Side-chain replacements in a nanobody against a DUF3219 family protein

Target, a DUF3219 family protein from Bacillales: MLQTDTHPTEVLLDHITIQAFNFTARTLKDEANGSERHLIGFDFVVAGPEQYHDITVHLYKQVFEVSVPSRQLSFTGTIHNYSTSIPKMTTGNDTVDFRLELIEKKA

Starting nanobody, numbered sequentially along the chain: QVQLQESGGGLVQPGGSLRLSCAASGSTSSIYIMGWYRQAPGKQREQVATIDRDGYTDYADSVKGRFTISRDNAKNTVYLQMNSLKPEDTAVYYCNAERERGGRVLAGSWGQGTQVTVSS

In silico complex, binder last:
């Protein structure tokens, strides 16, 4: 399974463009009514405190218009899972690794 | 499992001061970052100030020099001293706490918010 040599996947969260790695996408089916929801997961890297705070503040708005043009995916989503490496931004070259999973909002 | 309780909001005239407090309870030993965010009507929530476990602070440009965040680790409480308040500071102020687990920082907990109104 090739996991390390793929091109970044562009993921749009509203107006923010993310160059994502380790991108995955699947569809979850609701057993009660058969409706389907997208679930995507990906990693990305943020450099410097300004970008870190901009991304973090944006993620806390809770609801996003999500687009992944290369996969022809578009949906309104919420955070399914979110984690980062330890955000110690003591120099301008420090980075923070994000893992983000977004799930389509129930209708 | 972290619960946050804000206090200290109110009505104040321009140029005045307020001190907000946020007390954390529950699984507090894992808290890594605490901070204050605010949301004015019709606007997106924005970061005001954060402080991490090591005491590193970060401030929004609009509040630098006027607001000070501090932390009492023994009480798991953060404070926001707000001086030289302006009408533009009017907002609901939310406390946020992010926990660390297994070398990762997880999505945080929010308080219910406390209203700050700056008006003559």
């Amino acid at each position: 399974m090739l996991q390390t040599d793929t091109h970044p996947t562009e993921v749009l969260l509203d107006h923010i463009t993310i160059q994502a790695f380790n991108f995955t996408a699947r569809t979850l089916k609701d057993e009660a009514n058969g409706s389907e929801r997208h679930l995507i997961g990906f990693d990305f890297v943020v450099a410097g405190p300004e970008q870190y705070h901009d991304i973090t503040v944006h993620l806390y708005k809770q609801v996003f218009e999500v687009s992944v043009p290369s996969r022809q995916l578009s949906f309104t989503g919420t955070i399914h899972n979110y984690s980062t490496s330890i955000p110690k931004m003591t120099t301008g070259n420090d980075t923070v690794d994000f893992r983000l999973e977004l799930i389509e909002k129930k209708a | 499992q972290v619960q946050l309780q804000e206090s200290g909001g109110g009505l104040v005239q321009p140029g005045g001061s307020l001190r907000l407090s946020c007390a954390a309870s529950g699984s507090t030993s894992s808290i890594y970052i605490m901070g204050w965010y605010r949301q004015a009507p019709g606007k997106q929530r924005e970061q005001v100030a954060t402080i991490d476990r090591d005491g590193y602070t970060d401030y929004a440009d609009s509040v630098k020099g006027r607001f000070t965040i501090s932390r009492d680790n023994a009480k798991n409480t953060v404070y926001l001293q707000m001086n030289s308040l302006k009408p533009e500071d009017t907002a609901v102020y939310y406390c946020n706490a992010e926990r660390e687990r297994g070398g990762r920082v997880l999505a945080g907990s929010w308080g219910q918010g406390t209203q700050v109104t700056v008006s003559s």

All structures and outcomes here are computed predictions, and none has been tested by experiment.

1. The first mutant modeled is Y32L/L106D, and it appears to impair binding relative to the starting design, which remains the current lead. Binder Tyr32 in CDR1 rests against target Ile86 and Pro87, while binder Leu106 in CDR3 only grazes target Tyr82 and Ser83. The mutant cannot be placed reliably, and either the lost aromatic ring or the added charge could be responsible.

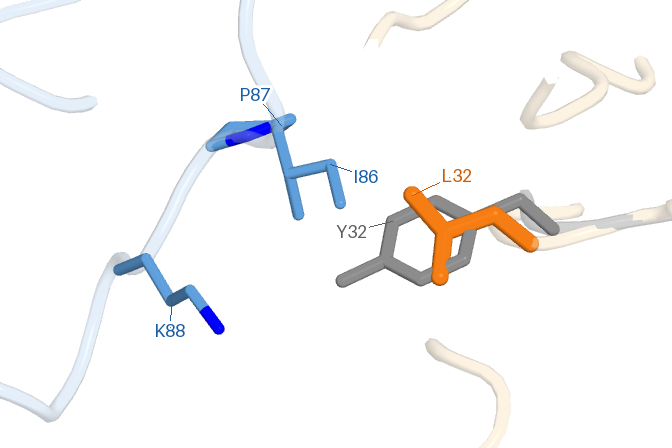
Y32L near target Ile86, Pro87 and Lys88, with the old side chain in gray, the new one in orange and target residues in blue. In every panel, a dashed line is a polar contact in that particular model; a bond that most other predictions lack is treated as absent in the text.

2. For predicted binding, D54N/R104S is harmful. Binder Asp54 in CDR2 has no consistent partner, whereas binder Arg104 in CDR3 lies along target Ser83 to Ser85, hydrogen-bonding to the Ser83 side chain and the backbone of Ser83 and Thr84. No dependable complex emerges. Serine is probably too short to reproduce these bonds, although the two replacements are not separated.

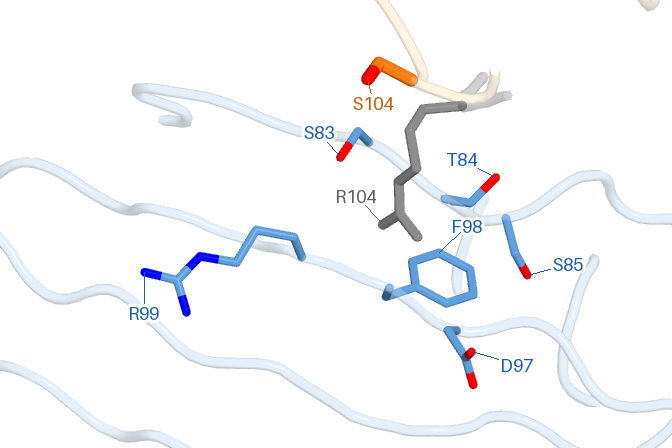
R104S superposed on the lead's pose, with target Ser83 to Ser85 and Asp97 to Arg99.

3. The G103S replacement compromises predicted affinity. Binder Gly103 in CDR3 merely brushes target Thr84, Ser85 and Ile86, so its contacts do not explain why the mutant's placement becomes uncertain. Glycine may permit a loop conformation that a residue with a side chain adopts less easily.

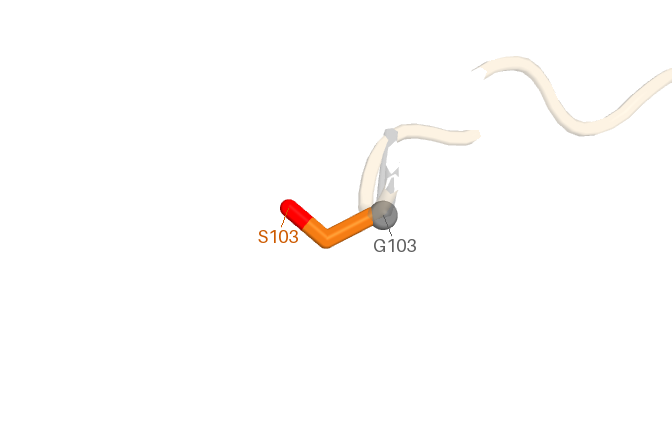
G103S, with no target residue near enough to be drawn.

4. If T57W is introduced, the computed verdict for binding is improvement. Binder Thr57 in CDR2 makes no lasting contact, but tryptophan reaches Thr90 in a target loop, and binder framework Arg45 now meets target Tyr60. The broad indole ring plausibly covers surface that threonine cannot reach. This mutant becomes the current lead.

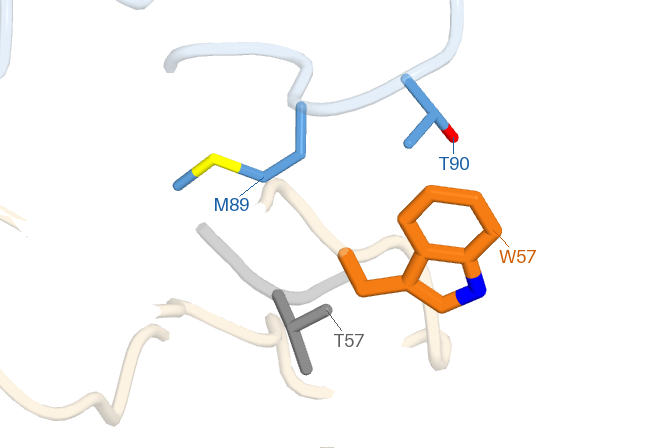
T57W beside target Met89 and Thr90.

5. E100L is modeled next, and it appears to impair binding severely. Binder Glu100 in CDR3 lies against target Ile86. Leucine might seem a better match for that nonpolar neighbor, yet the mutant finds no convincing position on the target. The contact does not explain the loss; the carboxylate may help to organize the binder loop.

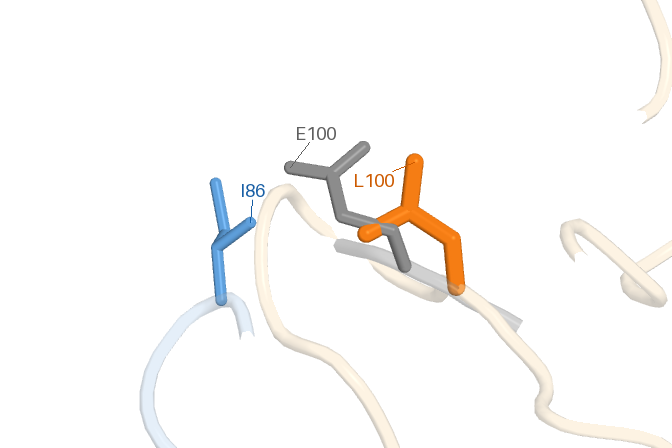
E100L beside target Ile86.

6. For predicted binding, A107P is essentially inconsequential. Binder Ala107 in CDR3 sits against Tyr82 on a target strand, and proline does the same. Both are compact and nonpolar, and the ring reaches no new partner. The current lead keeps alanine.

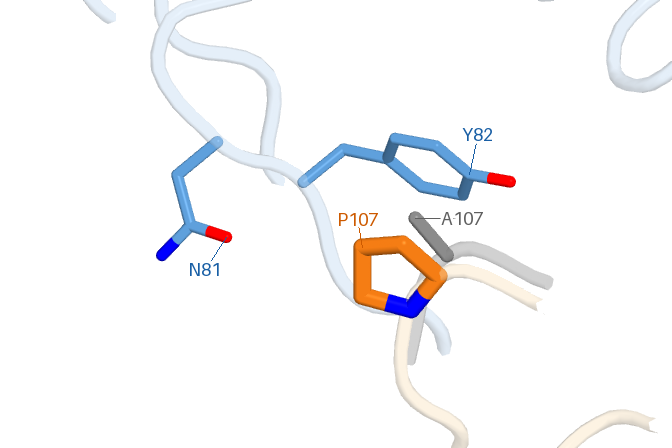
A107P with target Asn81 and Tyr82.

7. The E100Q/V105K pair greatly compromises predicted affinity. In the current lead, binder Glu100 and Val105 both touch target Ile86, and the Val105 backbone hydrogen-bonds to that of target Thr84. The mutant has no well-defined binding mode. Lysine may bring charge into a nonpolar contact, but removing the Glu100 charge could also matter.

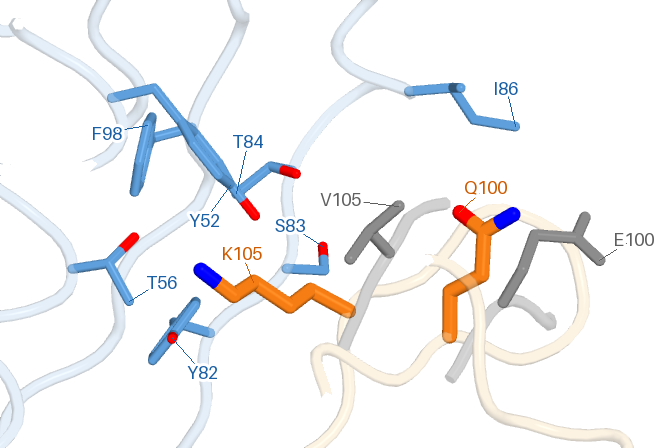
E100Q/V105K superposed on the lead's pose, with target residues including Tyr52, Thr84 and Ile86.

8. With R104Q, the expected result for binding is strong impairment. Binder Arg104 supplies hydrogen bonds to target Ser83 and Thr84, and with glutamine the nanobody is no longer placed with confidence. This single replacement shows that a polar side chain is not enough, and suggests that the strand calls for arginine's reach or its charged guanidinium group.

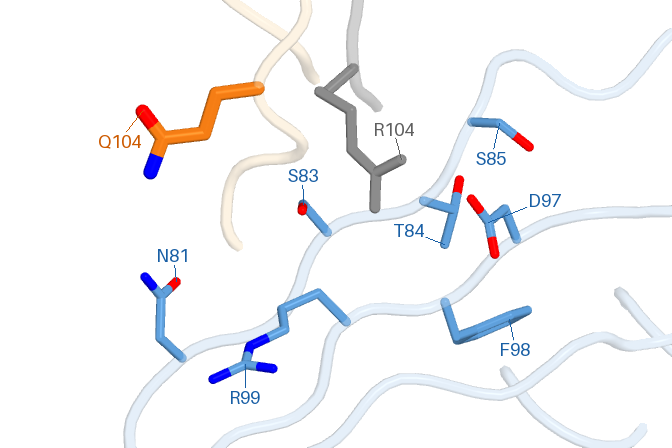
R104Q superposed on the lead's pose, with target residues including Ser83, Thr84 and Asp97.

9. The mutant modeled here is R104S/V105P, and it appears to weaken binding sharply. No reliable complex is obtained. Besides giving up the arginine's bonds to the target strand, the binder loses the backbone NH at position 105, which could disrupt its pairing with target Thr84. The share due to proline is unknown.

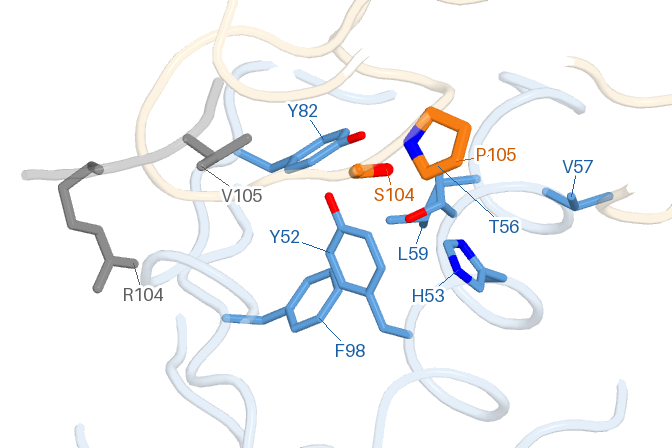
R104S/V105P superposed on the lead's pose, with target residues including Tyr52, Thr56 and Tyr82.

10. For computed binding, R104W/L106R is very harmful. Tryptophan offers bulk at binder position 104 but little of arginine's capacity for hydrogen bonds. Arginine at binder position 106, where leucine only skims target Tyr82 and Ser83, evidently does not compensate, and the mutant's position is unresolved.

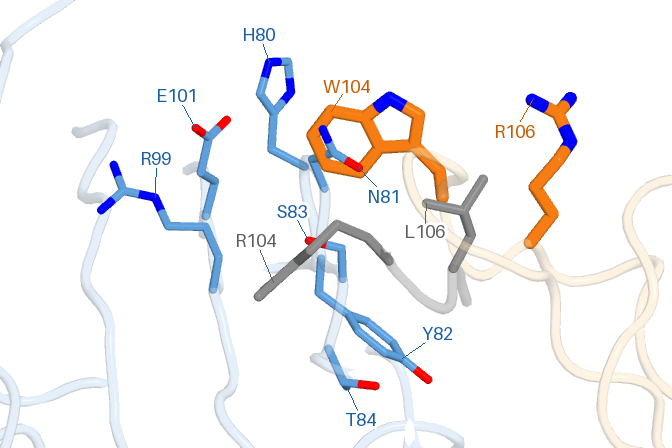
R104W/L106R superposed on the lead's pose, with target His80 to Thr84, Arg99 and Glu101.

11. The Y32M/W57Y pair severely compromises predicted affinity. It alters both binder Tyr32, which lies on target Ile86, and binder Trp57, which lies on target Thr90, and leaves no trustworthy arrangement. Loss of the Thr90 contact alone seems an incomplete explanation, because the starting design docks without it. Removing the ring at position 32 may contribute.

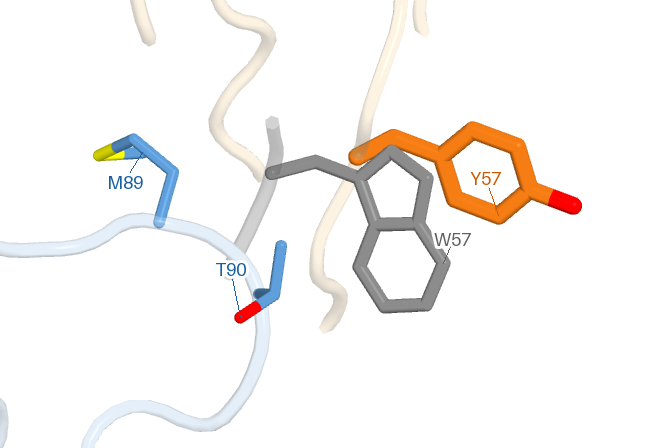
W57Y beside target Met89 and Thr90.

12. If Y56H/V105L is introduced, the predicted verdict for binding is improvement. Binder Leu105 keeps valine's backbone bond to target Thr84 and its contact with target Ile86, and also reaches target Pro87. Binder position 56 in CDR2 stays marginal, with histidine just brushing target Met89. Elsewhere, binder Arg45 gains contact with target Val57, and binder Arg104 trades a hydrogen bond to the target backbone at Thr84 for one at Asp97. Leucine's longer nonpolar side chain is a plausible cause, but neither replacement is tested alone. Both pass into the current lead.

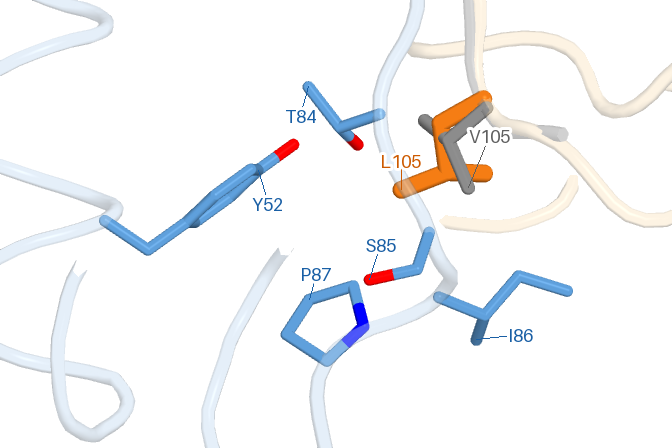
V105L with target Tyr52 and Thr84 to Pro87.

13. When Y32L/G103T is modeled, it appears to impair binding. Binder Leu32 still meets target Ile86, and binder Thr103, like glycine, makes only glancing contact. However, binder Leu105 loses target Ile86, and the bond from binder Arg104 shifts from the backbone of target Asp97 back to that of Thr84. This suggests a displaced CDR3, consistent with the earlier cost of replacing Gly103, although Leu32 may share responsibility.

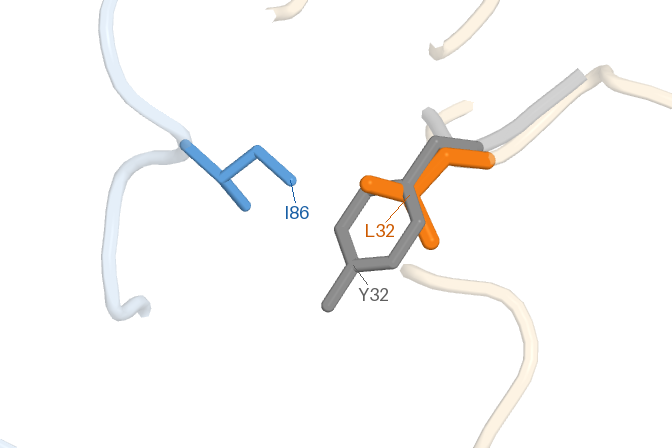
Y32L beside target Ile86.

14. For predicted binding, R104P is highly damaging. Binder Arg104 in the current lead hydrogen-bonds to target Ser83 and the backbone of target Asp97, linking two strands. Proline cannot donate such bonds and also constrains the loop, which probably explains why no credible complex is found.

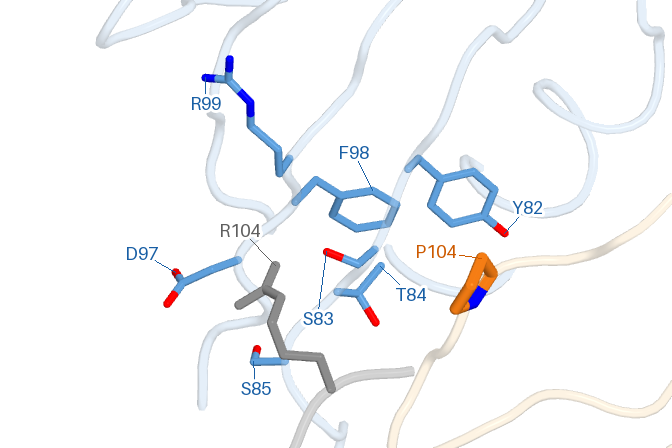
R104P superposed on the lead's pose, with target Tyr82 to Ser85 and Asp97 to Arg99.

15. The Y32W/A107M pair boosts predicted affinity. Binder Trp32 keeps an aromatic ring against target Ile86. Where binder Ala107 meets only target Tyr82, methionine extends to target Leu59 and Ile79 as well, apparently fitting a nonpolar patch between helix and strand. The new contacts belong to position 107, but the gain cannot be assigned to it alone. Both replacements join the current lead.

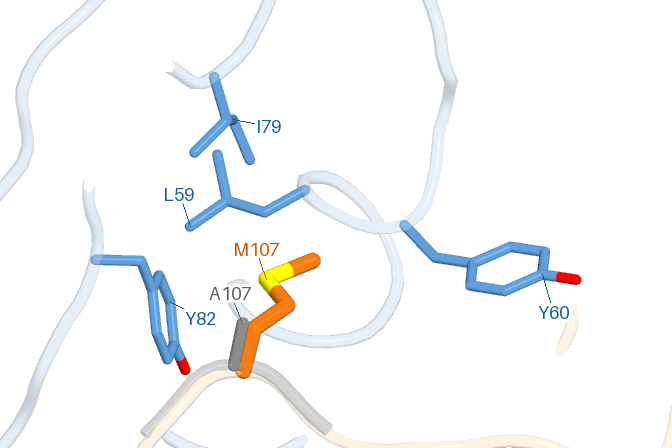
A107M with target Leu59, Tyr60, Ile79 and Tyr82.

16. If D58I/L105F is introduced, the computed verdict for binding is severe impairment. Binder Asp58 in CDR2 hydrogen-bonds to target His53 and lies against target Pro49 and Met89; an isoleucine side chain cannot form that bond. Phenylalanine may also be too bulky where binder Leu105 fits against target Ile86 and Pro87. The mutant's placement is too uncertain to distinguish these explanations.

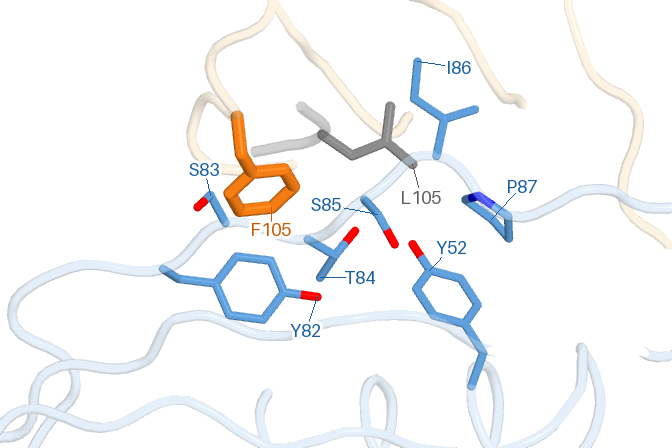
L105F superposed on the lead's pose, with target Tyr52 and Tyr82 to Pro87.

17. L106E/M107F, as modeled, appears to leave binding about the same. Binder Glu106, like leucine, hardly engages target Tyr82. Binder Phe107 retains methionine's partners and adds target Tyr60 and Gln62, yet the wider contact brings no net gain. Opposing effects of the two replacements cannot be excluded, and the current lead is retained.

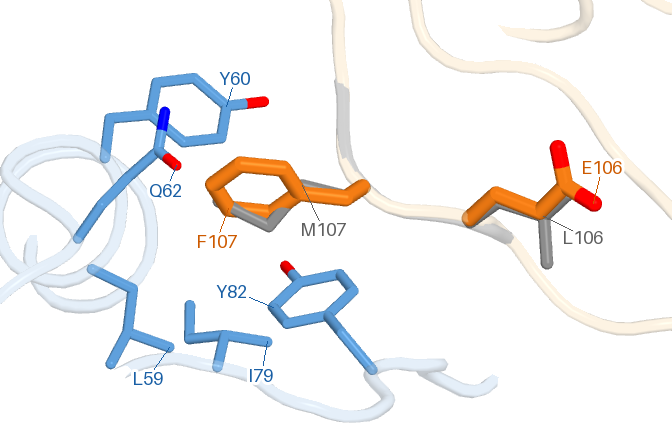
L106E/M107F with target Leu59, Tyr60, Gln62, Ile79 and Tyr82.

The best design overall is mutant 15, which carries Y32W/Y56H/T57W/V105L/A107M. Its predicted binding is far better than that of the starting nanobody, and its interface is modeled with moderate confidence.

Final sequence: QVQLQESGGGLVQPGGSLRLSCAASGSTSSIWIMGWYRQAPGKQREQVATIDRDGHWDYADSVKGRFTISRDNAKNTVYLQMNSLKPEDTAVYYCNAERERGGRLLMGSWGQGTQVTVSS

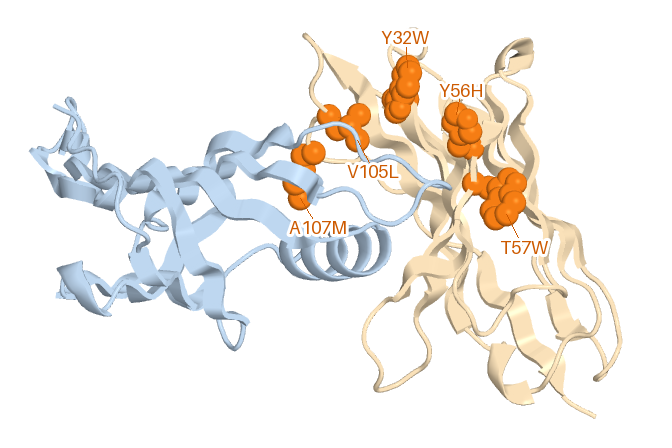
The whole final complex, with the target in pale blue, the binder in pale orange and side chains that differ from the start as orange spheres.

The predictions favor a binder whose CDR3 follows the target strand and loop from Tyr82 to Pro87. The clearest preference is for arginine at binder position 104, bonding to target Ser83 and the Asp97 backbone. Binder position 105 suits an aliphatic residue such as leucine, with its backbone paired to target Thr84. Binder position 107 accepts nonpolar side chains of several sizes, with methionine reaching target Leu59 and Ile79.

Around this core, the favored binder has an aromatic residue at position 32 against target Ile86, Ile33 against target Pro87 and Met89, and Trp57 against target Thr90. On the target's helical surface, binder Tyr37 and Asp58 hydrogen-bond to target His53, binder Glu98 bonds to target Tyr52, and binder Arg45 and Trp110 cover target Tyr60, although none of these helix contacts is tested in isolation.

The predictions argue against replacing binder Arg104, Glu100 or Gly103, even though the last two are not among the final design's main contacts. On the weaker evidence of paired replacements, they also disfavor lysine, proline or phenylalanine at binder position 105, leucine or methionine at 32, tyrosine at 57 and isoleucine at 58.